Researcher: A glutamate stands out on this target, flanked on its helix by an aspartate and surrounded by largely nonpolar surface. The target is a DUF4160 domain-containing protein from the Terrabacteria group, possibly just one domain of it, and the binder is a nanobody, numbered sequentially along its chain.

Target: MPELCRFNGLIIRMFFDDVKRHYKPHVHVIYNKYKATIALDGEVLSGKLPAKEMKRVLAWITLREDELYEAWTKAVRKEDFGKINP

Starting nanobody: QVQLVESGGGLVQAGGSLRLSCAASGYTSSIFLVGWYRQAPGKERELVAGIFLNVGITYYADSVKGRFTISRDNAKNTVYLQMNSLKPEDTAVYYCAARVRDFYGTKYWGQGTQVTVSS

Here is the predicted structure of the unmutated complex.
Amino acid sequence: MPELCRFNGLIIRMFFDDVKRHYKPHVHVIYNKYKATIALDGEVLSGKLPAKEMKRVLAWITLREDELYEAWTKAVRKEDFGKINP
Amino acid sequence: QVQLVESGGGLVQAGGSLRLSCAASGYTSSIFLVGWYRQAPGKERELVAGIFLNVGITYYADSVKGRFTISRDNAKNTVYLQMNSLKPEDTAVYYCAARVRDFYGTKYWGQGTQVTVSS
């Protein structure tokens, strides 16, 4: 599963096959034992994160939103999309 | 459709304050993320502050942390940027942008408002 970024113990991945179960752009986030699927609009689609880590993820999405939407477009097209800075 | 109108820019002395407003109209219930960007002459547009409207989680660029505060008034469909302790390097055109929960995640931009900080 392609990794977009990792910082502060967060691992953020994006992949296309999950689109069938979730209709909107999203990322998969891993932190310790926690896993969450978070839409780029901030909705938690599945799982959970501790409040502090959720805040960090949403701040990162705010900072990188254009790159995230570009990566999503490429993921849908099964193209490589590289990494995004923390 | 969403329309964004910035206001509150102007000329201010270093150390002073301004409050920018971003008034939204149209399908405003679909807006989930508002950001303030700035662009100085010869520089690329940069994100200054952002807010996820439903949860109120904010982001600030390091260059403005502690001086700028982003906030919202849901009843007025307006997002504010309170800019305190202004410096000449804060001089730029300030734009608000909003991303909506439509099929494409459309991003809308305001026209910009000039902020000039004199020494």

How do they meet?

Modeller: Every structure and outcome here is a model's prediction, with no laboratory measurement behind it. The target's glutamate, Glu65, and its neighbor Asp66 form salt bridges with the binder's Arg99 and Lys107 in CDR3. The binder's Phe52, Ile57 and Tyr59 in CDR2 cover the target's helical stretch from Lys55 to Leu63, while Phe32 in CDR1 rests on the target's loop at Leu40 and Asp41. Each trial is compared with the template, the best design so far.

Researcher: What happens with F32R in CDR1 and F103L in CDR3?

Modeller: Predicted affinity rises sharply, and both edits enter the template. Phe103 had no stable contact, whereas Leu103 reaches the target's Phe16, Tyr23 and Val76 and makes a backbone hydrogen bond to Trp72. Arg32 keeps the target's Asp41 but leaves Leu40 and sits near the like-charged Lys24. Some binder contacts with the target's Thr62 and Glu65 disappear. The new nonpolar packing may help, but neither edit is tested alone.

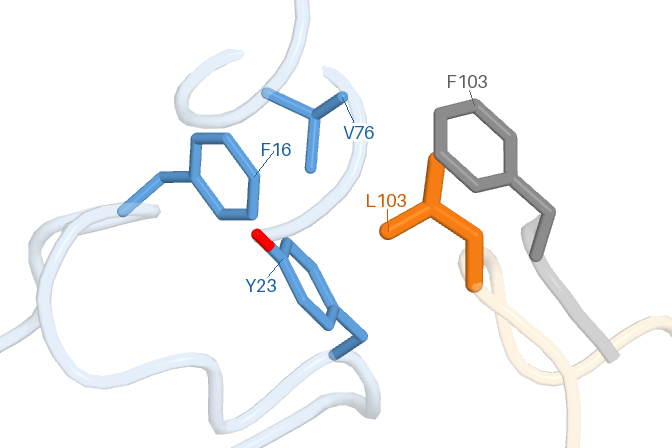
F103L beside the target's Phe16, Tyr23 and Val76, with the old binder laid onto the new pose, the old side chain gray, the new one orange and target residues blue. Each close-up shows one of several predicted models, with close polar atoms joined by dashes; a bond that most other predictions lack is treated as absent in the text.

Researcher: And N54G, in CDR2?

Modeller: It ranks about level, so the template stands. Asn54 only grazed the target's Asp41, Gly42 and Glu43, and glycine makes no lasting contact. The binder's Arg32 gains a salt bridge to Asp41, without evident benefit.

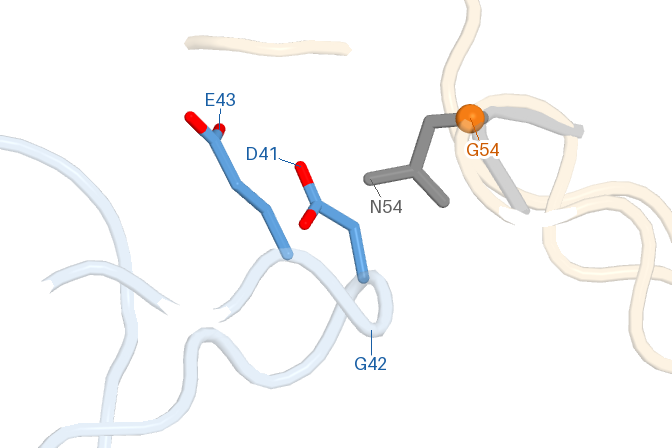
N54G near the target's Asp41, Gly42 and Glu43.

Researcher: What about R32N with G105Y and K107Y?

Modeller: The modelled interface deteriorates badly, and no reliable pose emerges. Lys107 paired with the target's Glu65 and Asp66, and Arg32 lay against Asp41, so two positive charges leave an acidic surface. Tyrosine also adds bulk where Gly105 skimmed the target's Pro25 and Tyr69. Any of these could contribute.

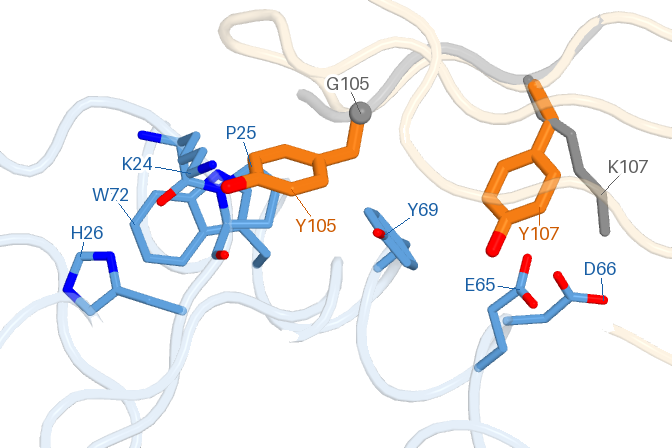
G105Y and K107Y laid onto the earlier pose, near target residues including Pro25, Glu65, Asp66 and Tyr69.

Researcher: How does T58P in CDR2 fare?

Modeller: It ranks lower. Neither threonine nor proline holds a contact with the target, though the binder's distant Leu103 loses the target's Tyr23. The local contacts do not explain the drop.

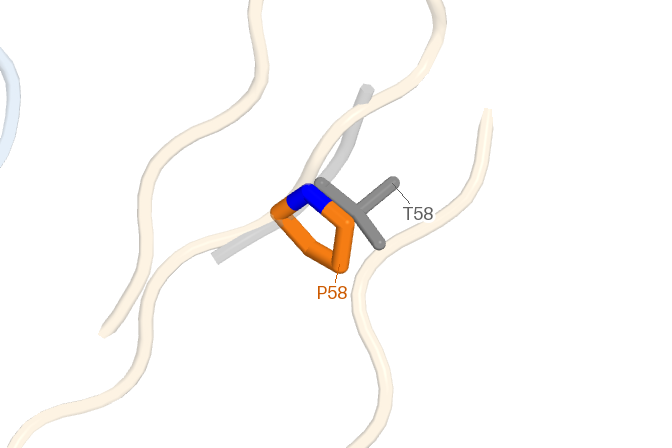
T58P, with no target residue close enough to be drawn.

Researcher: And V55L, in the same loop?

Modeller: Predicted affinity is essentially unchanged, and the edit is left behind. Leucine settles against the target's Gly42, which valine only brushed, but that extra contact seems to count for little.

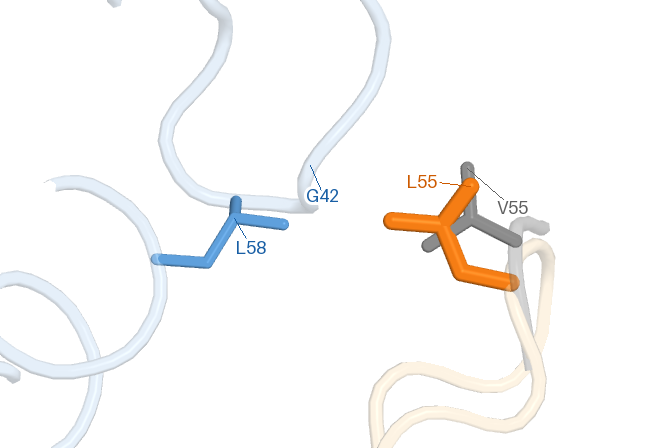
V55L near the target's Gly42 and Leu58.

Researcher: Suppose T58P comes with I57V and G105P?

Modeller: The modelled interface improves, and all three are carried forward. Ile57 had only a light touch on the target's Leu58 in the template, while Val57 nestles against both Lys55 and Leu58. Pro58 grazes the target's Ala59, and Pro105 gives up glycine's faint contacts. The binder's Leu33 regains the target's Thr62, and framework Leu47 packs against Thr62 and Leu63, although Leu103 loses Tyr23 and its hydrogen bond to Trp72. Prolines restrict the backbone and might help seat the binder, but T58P alone ranked lower, so the credit belongs to the combination.

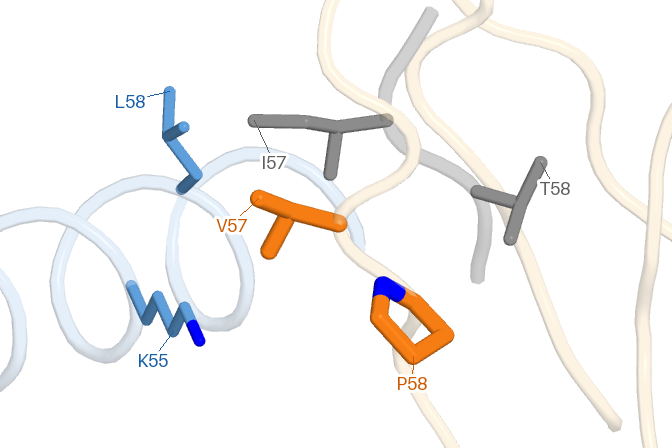
I57V and T58P with the target's Lys55 and Leu58.

Researcher: What does N54G do on this template?

Modeller: Here the predicted effect is positive, and Gly54 is kept. Only asparagine's glancing contact with the target's Gly42 disappears, so contacts offer no explanation. Glycine may suit the loop's shape beside Val57 and Pro58, since the same edit was neutral earlier.

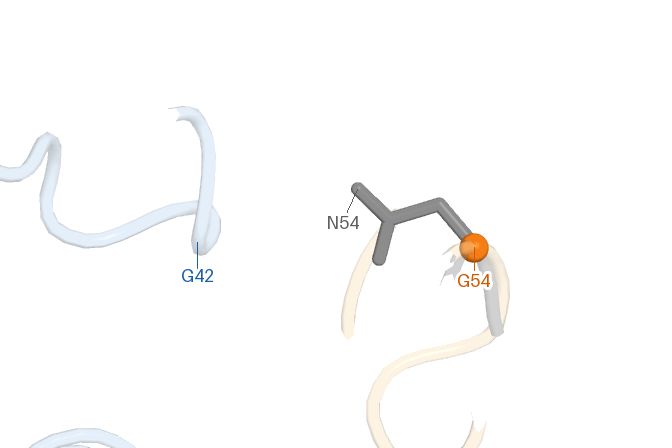
N54G beside the target's Gly42.

Researcher: What about L33G, F52L and Y104R, one in each CDR?

Modeller: Predicted affinity falls steeply. Gly33 loses leucine's contacts with the target's Thr62 and Glu65. Leu52 retains the target's Asp41 and Leu58 but misses Gly42 and Ile61, which phenylalanine also covered. Arg104 finds no stable partner where tyrosine lay against the target's Pro25, Tyr69 and Trp72. Packing thins in three places, so the blame cannot be apportioned.

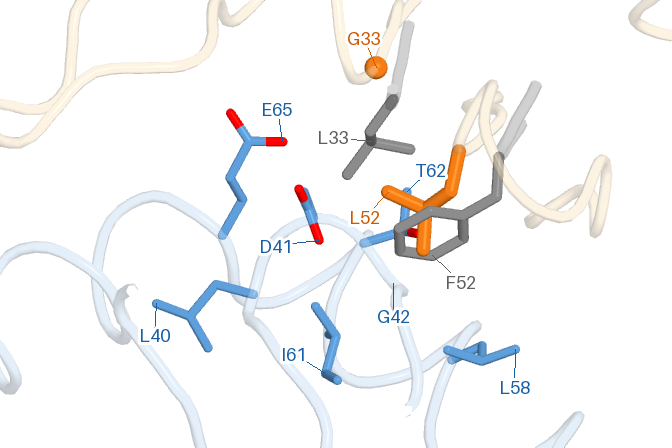
F52L and L33G among target residues including Asp41, Leu58, Ile61, Thr62 and Glu65.

Researcher: And F52M, together with the reversions R32F and P58T?

Modeller: That design ranks lower. Met52 holds the target's Asp41 and Ile61 but lets go of Gly42 and Leu58. Phe32 keeps the target's Asp41 and adds Tyr69, while Thr58 grazes Ala59 as proline did. Several neighboring contacts along the helix go too. A flexible methionine may fill the space less well than a flat ring, though the reversions could also matter.

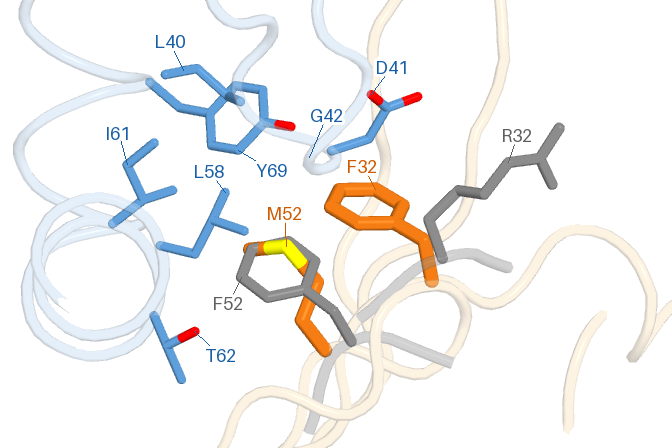
F52M and R32F near target residues including Asp41, Gly42, Leu58, Ile61 and Tyr69.

Researcher: What if the ring stays, with F52Y alone?

Modeller: The predicted effect is strongly negative, leaving no trustworthy pose. Phe52 fits between the target's Asp41 and Gly42 on the loop and Leu58 and Ile61 on the helix. Tyrosine adds only a hydroxyl, which suggests that this niche lacks either the room or a hydrogen-bonding partner for it.

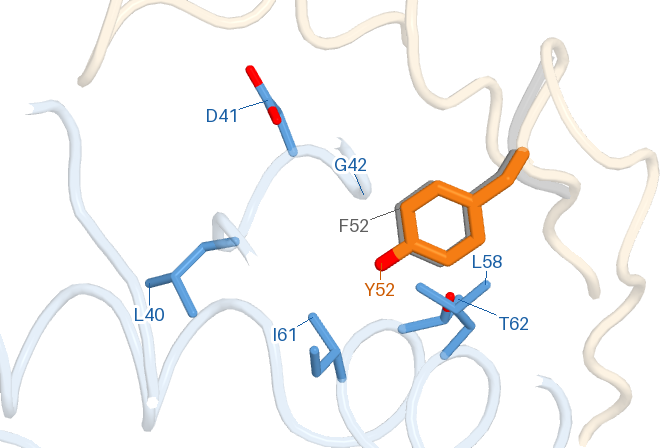
F52Y among the target's Leu40, Asp41, Gly42, Leu58, Ile61 and Thr62.

Researcher: How about L33F, Y59R and R101Y?

Modeller: They rank far lower, and the binder cannot be placed with confidence. In the template, Leu33 meets the target's Thr62 and Glu65, Tyr59 covers Ala59, Thr62 and Leu63, and Arg101 lies against the like-charged Lys24. Removing that repulsion might seem useful, but any benefit could be hidden by extra bulk at binder position 33 or new charge at 59.

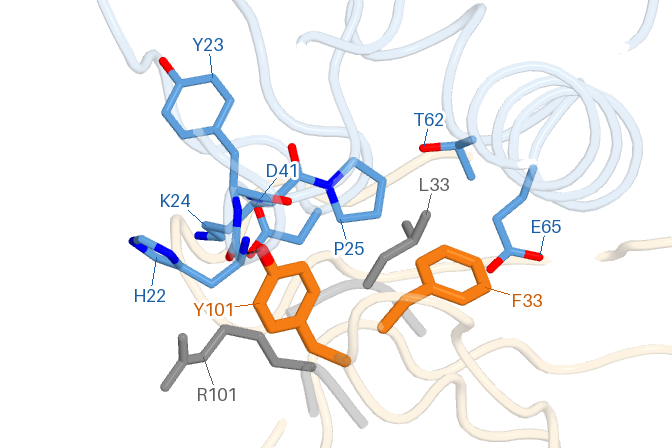
R101Y and L33F near target residues including Lys24, Pro25, Thr62 and Glu65.

Researcher: And Y59W with R99K and Y104I?

Modeller: Predicted affinity drops heavily, with no dependable pose. Tryptophan enlarges the ring over the target's Ala59, Thr62 and Leu63, and isoleucine removes the ring beside Pro25, Tyr69 and Trp72. Lysine keeps the charge of Arg99 but lacks the broad guanidinium group that bridged the target's Glu65 and Disp66. Their separate effects are unknown.

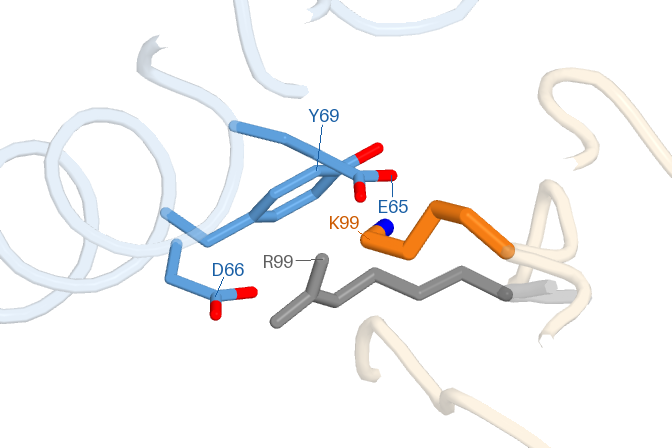
R99K laid onto the earlier pose beside the target's Glu65, Asp66 and Tyr69.

Researcher: What do G50L and F52V do in CDR2?

Modeller: The modelled interface deteriorates severely, and the pose becomes uncertain. Gly50 just touched the target's Thr62, so leucine may crowd the helix. Valine is probably too short to span from the target's Asp41 to Ile61 as Phe52 did.

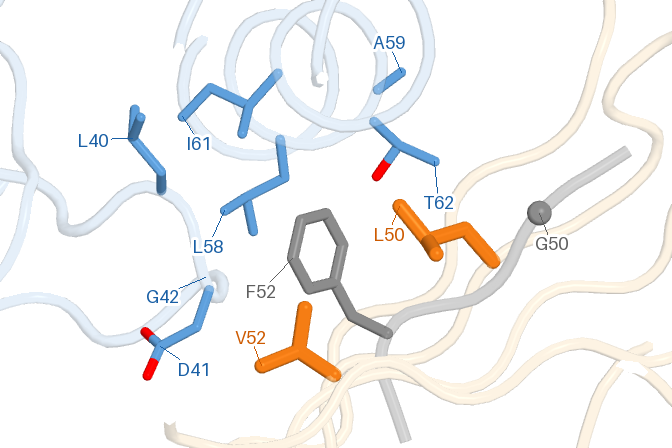
F52V and G50L near target residues including Asp41, Leu58, Ile61 and Thr62.

Researcher: And F52K by itself?

Modeller: It ranks much lower, with a shifted pose. Lys52 forms a salt bridge with the target's Glu65 and a hydrogen bond to the backbone of Leu40. It retains the target's Asp41, Gly42 and Ile61 and adds Thr62, but loses Leu58. The binder's Arg32 also pairs with Glu65, while Leu33 comes off the helix. The added polar bonds apparently cannot replace the original nonpolar fit.

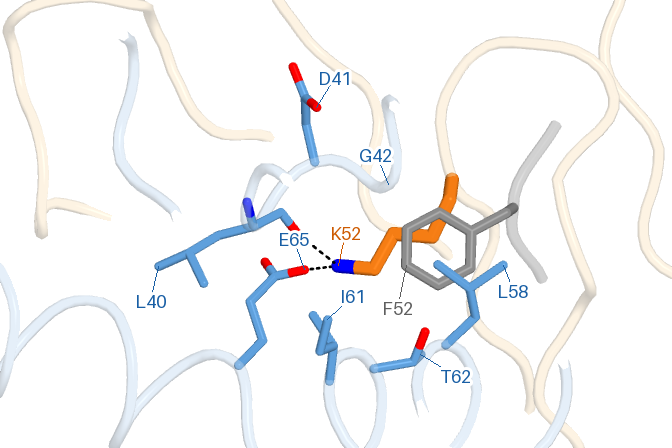
F52K with target residues including Leu40, Asp41, Ile61, Thr62 and Glu65.

Researcher: What about Y104F in CDR3?

Modeller: The predicted effect is negative. Tyrosine rested against the target's Pro25, Tyr69 and Trp72, whereas phenylalanine merely skims Trp72 and Thr73. The hydroxyl may help position the ring, although no specific hydrogen bond is evident.

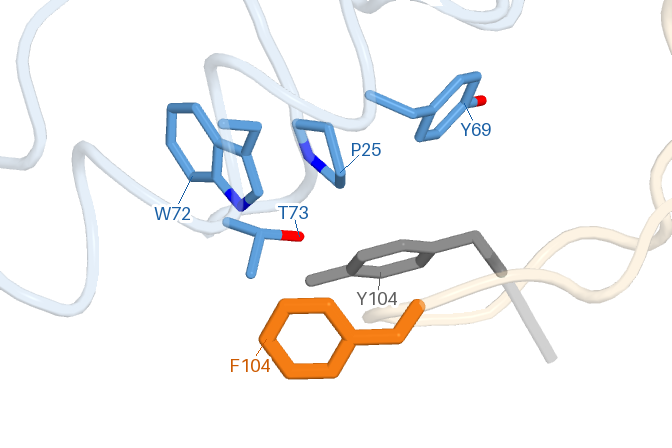
Y104F beside the target's Pro25, Tyr69, Trp72 and Thr73.

Researcher: And L33Q paired with Y104V?

Modeller: Predicted affinity plunges, and no convincing pose remains. Glutamine puts a polar group where Leu33 packed against the target's Thr62 and Glu65. Valine offers far less surface than Tyr104 did to the target's Pro25, Tyr69 and Trp72. Either or both could be responsible.

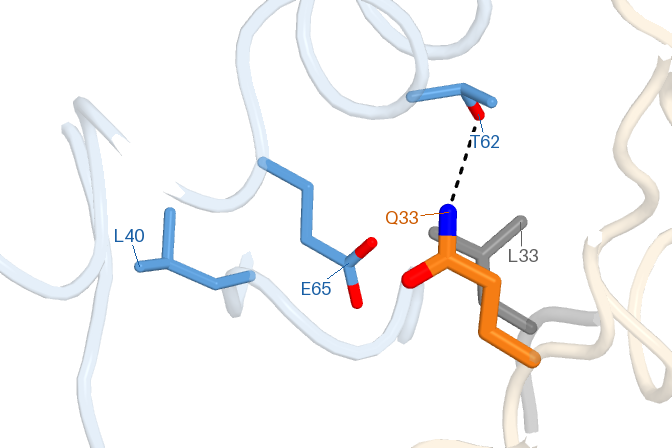
L33Q near the target's Leu40, Thr62 and Glu65.

Researcher: How does R99L fare alone?

Modeller: It ranks far below the template, without a credible pose. Arg99 packed against the target's Glu65 and Tyr69 and formed salt bridges with Glu65 and Asp66. Leucine has neither the reach nor the charge, and the binder's Lys107 apparently cannot compensate.

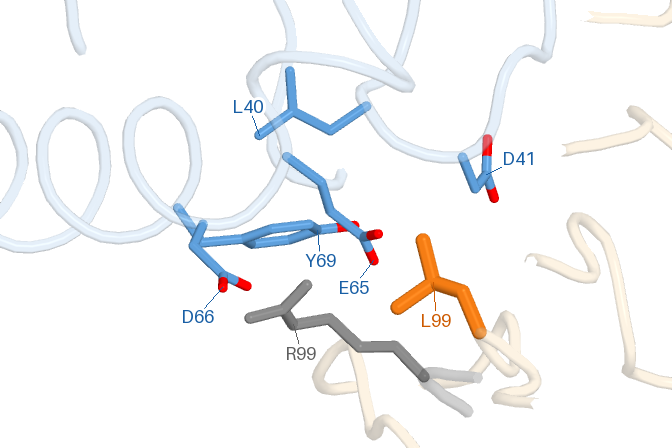
R99L near target residues including Glu65, Asp66 and Tyr69.

Researcher: And Y59R without other edits?

Modeller: The modelled interface deteriorates markedly. Arginine still touches the target's Ala59, Thr62 and Leu63, but that uncharged patch probably suits an aromatic face better. The binder's Leu47 loses the target's Thr62, and Lys107 loses its bridge to Glu65. The binder's Asp102 gains a bridge to the target's Lys24, while approaching the like-charged Asp41.

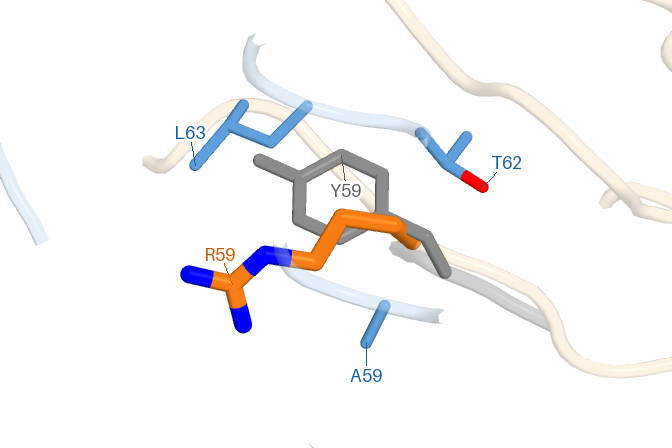
Y59R over the target's Ala59, Thr62 and Leu63.

Researcher: What about L33I, F52Y and Y104F together?

Modeller: The predicted effect is strongly negative, and the binder adopts a different pose. Tyr52 leaves phenylalanine's niche for the target's Glu65, Asp66 and Tyr69, hydrogen bonding to Asp66. Ile33 moves from the target's Thr62 and Glu65 to Asp41, and Phe104 has no stable contact. Both aromatic edits already ranked lower alone, so this says little about isoleucine.

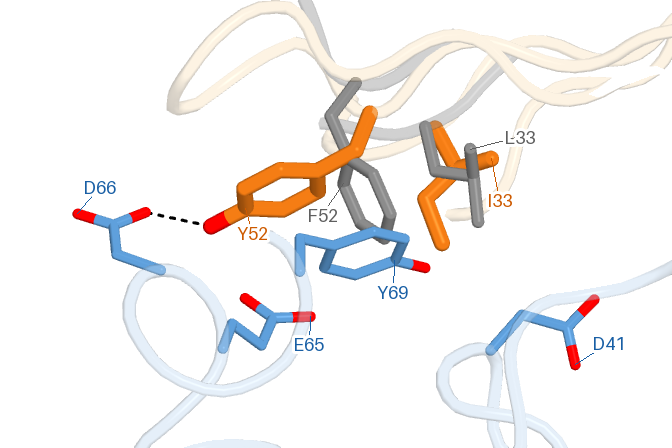
F52Y and L33I near the target's Asp41, Glu65, Asp66 and Tyr69, with the old binder laid onto the new pose.

Researcher: Which design comes out best overall?

Modeller: The template carrying F32R, N54G, I57V, T58P, F103L and G105P. It ranks far higher than the start, with a confidently predicted interface.

Its sequence: QVQLVESGGGLVQAGGSLRLSCAASGYTSSIRLVGWYRQAPGKERELVAGIFLGVGVPYYADSVKGRFTISRDNAKNTVYLQMNSLKPEDTAVYYCAARVRDLYPTKYWGQGTQVTVSS

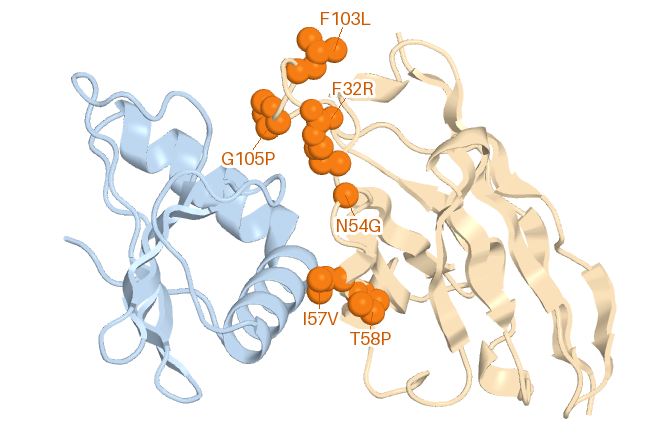
The whole final complex, with the target pale blue, the binder pale orange and side chains that differ from the start as orange spheres.

Researcher: So what does this target want from a binder?

Modeller: The predictions favor phenylalanine at binder position 52, wedged between the target's Asp41–Gly42 loop and Leu58 and Ile61. They favor arginine at binder position 99 against the target's Glu65 and Asp66, with Lys107 alongside. Tyrosine suits binder position 59, over the target's Ala59, Thr62 and Leu63, and position 104, against Pro25, Tyr69 and Trp72.

The binder's Leu33, Leu47 and Val57 complete the nonpolar cover of the helix, though no single edit tests their roles. Gly54 and the two prolines seem to depend on context, and Leu103 has no steady contact in the best design.

The predictions argue against a hydroxyl or positive charge at binder position 52, arginine at 59, loss of the charge at 99, and loss of the hydroxyl at 104. They also warn against trading well-fitted nonpolar packing for an extra salt bridge.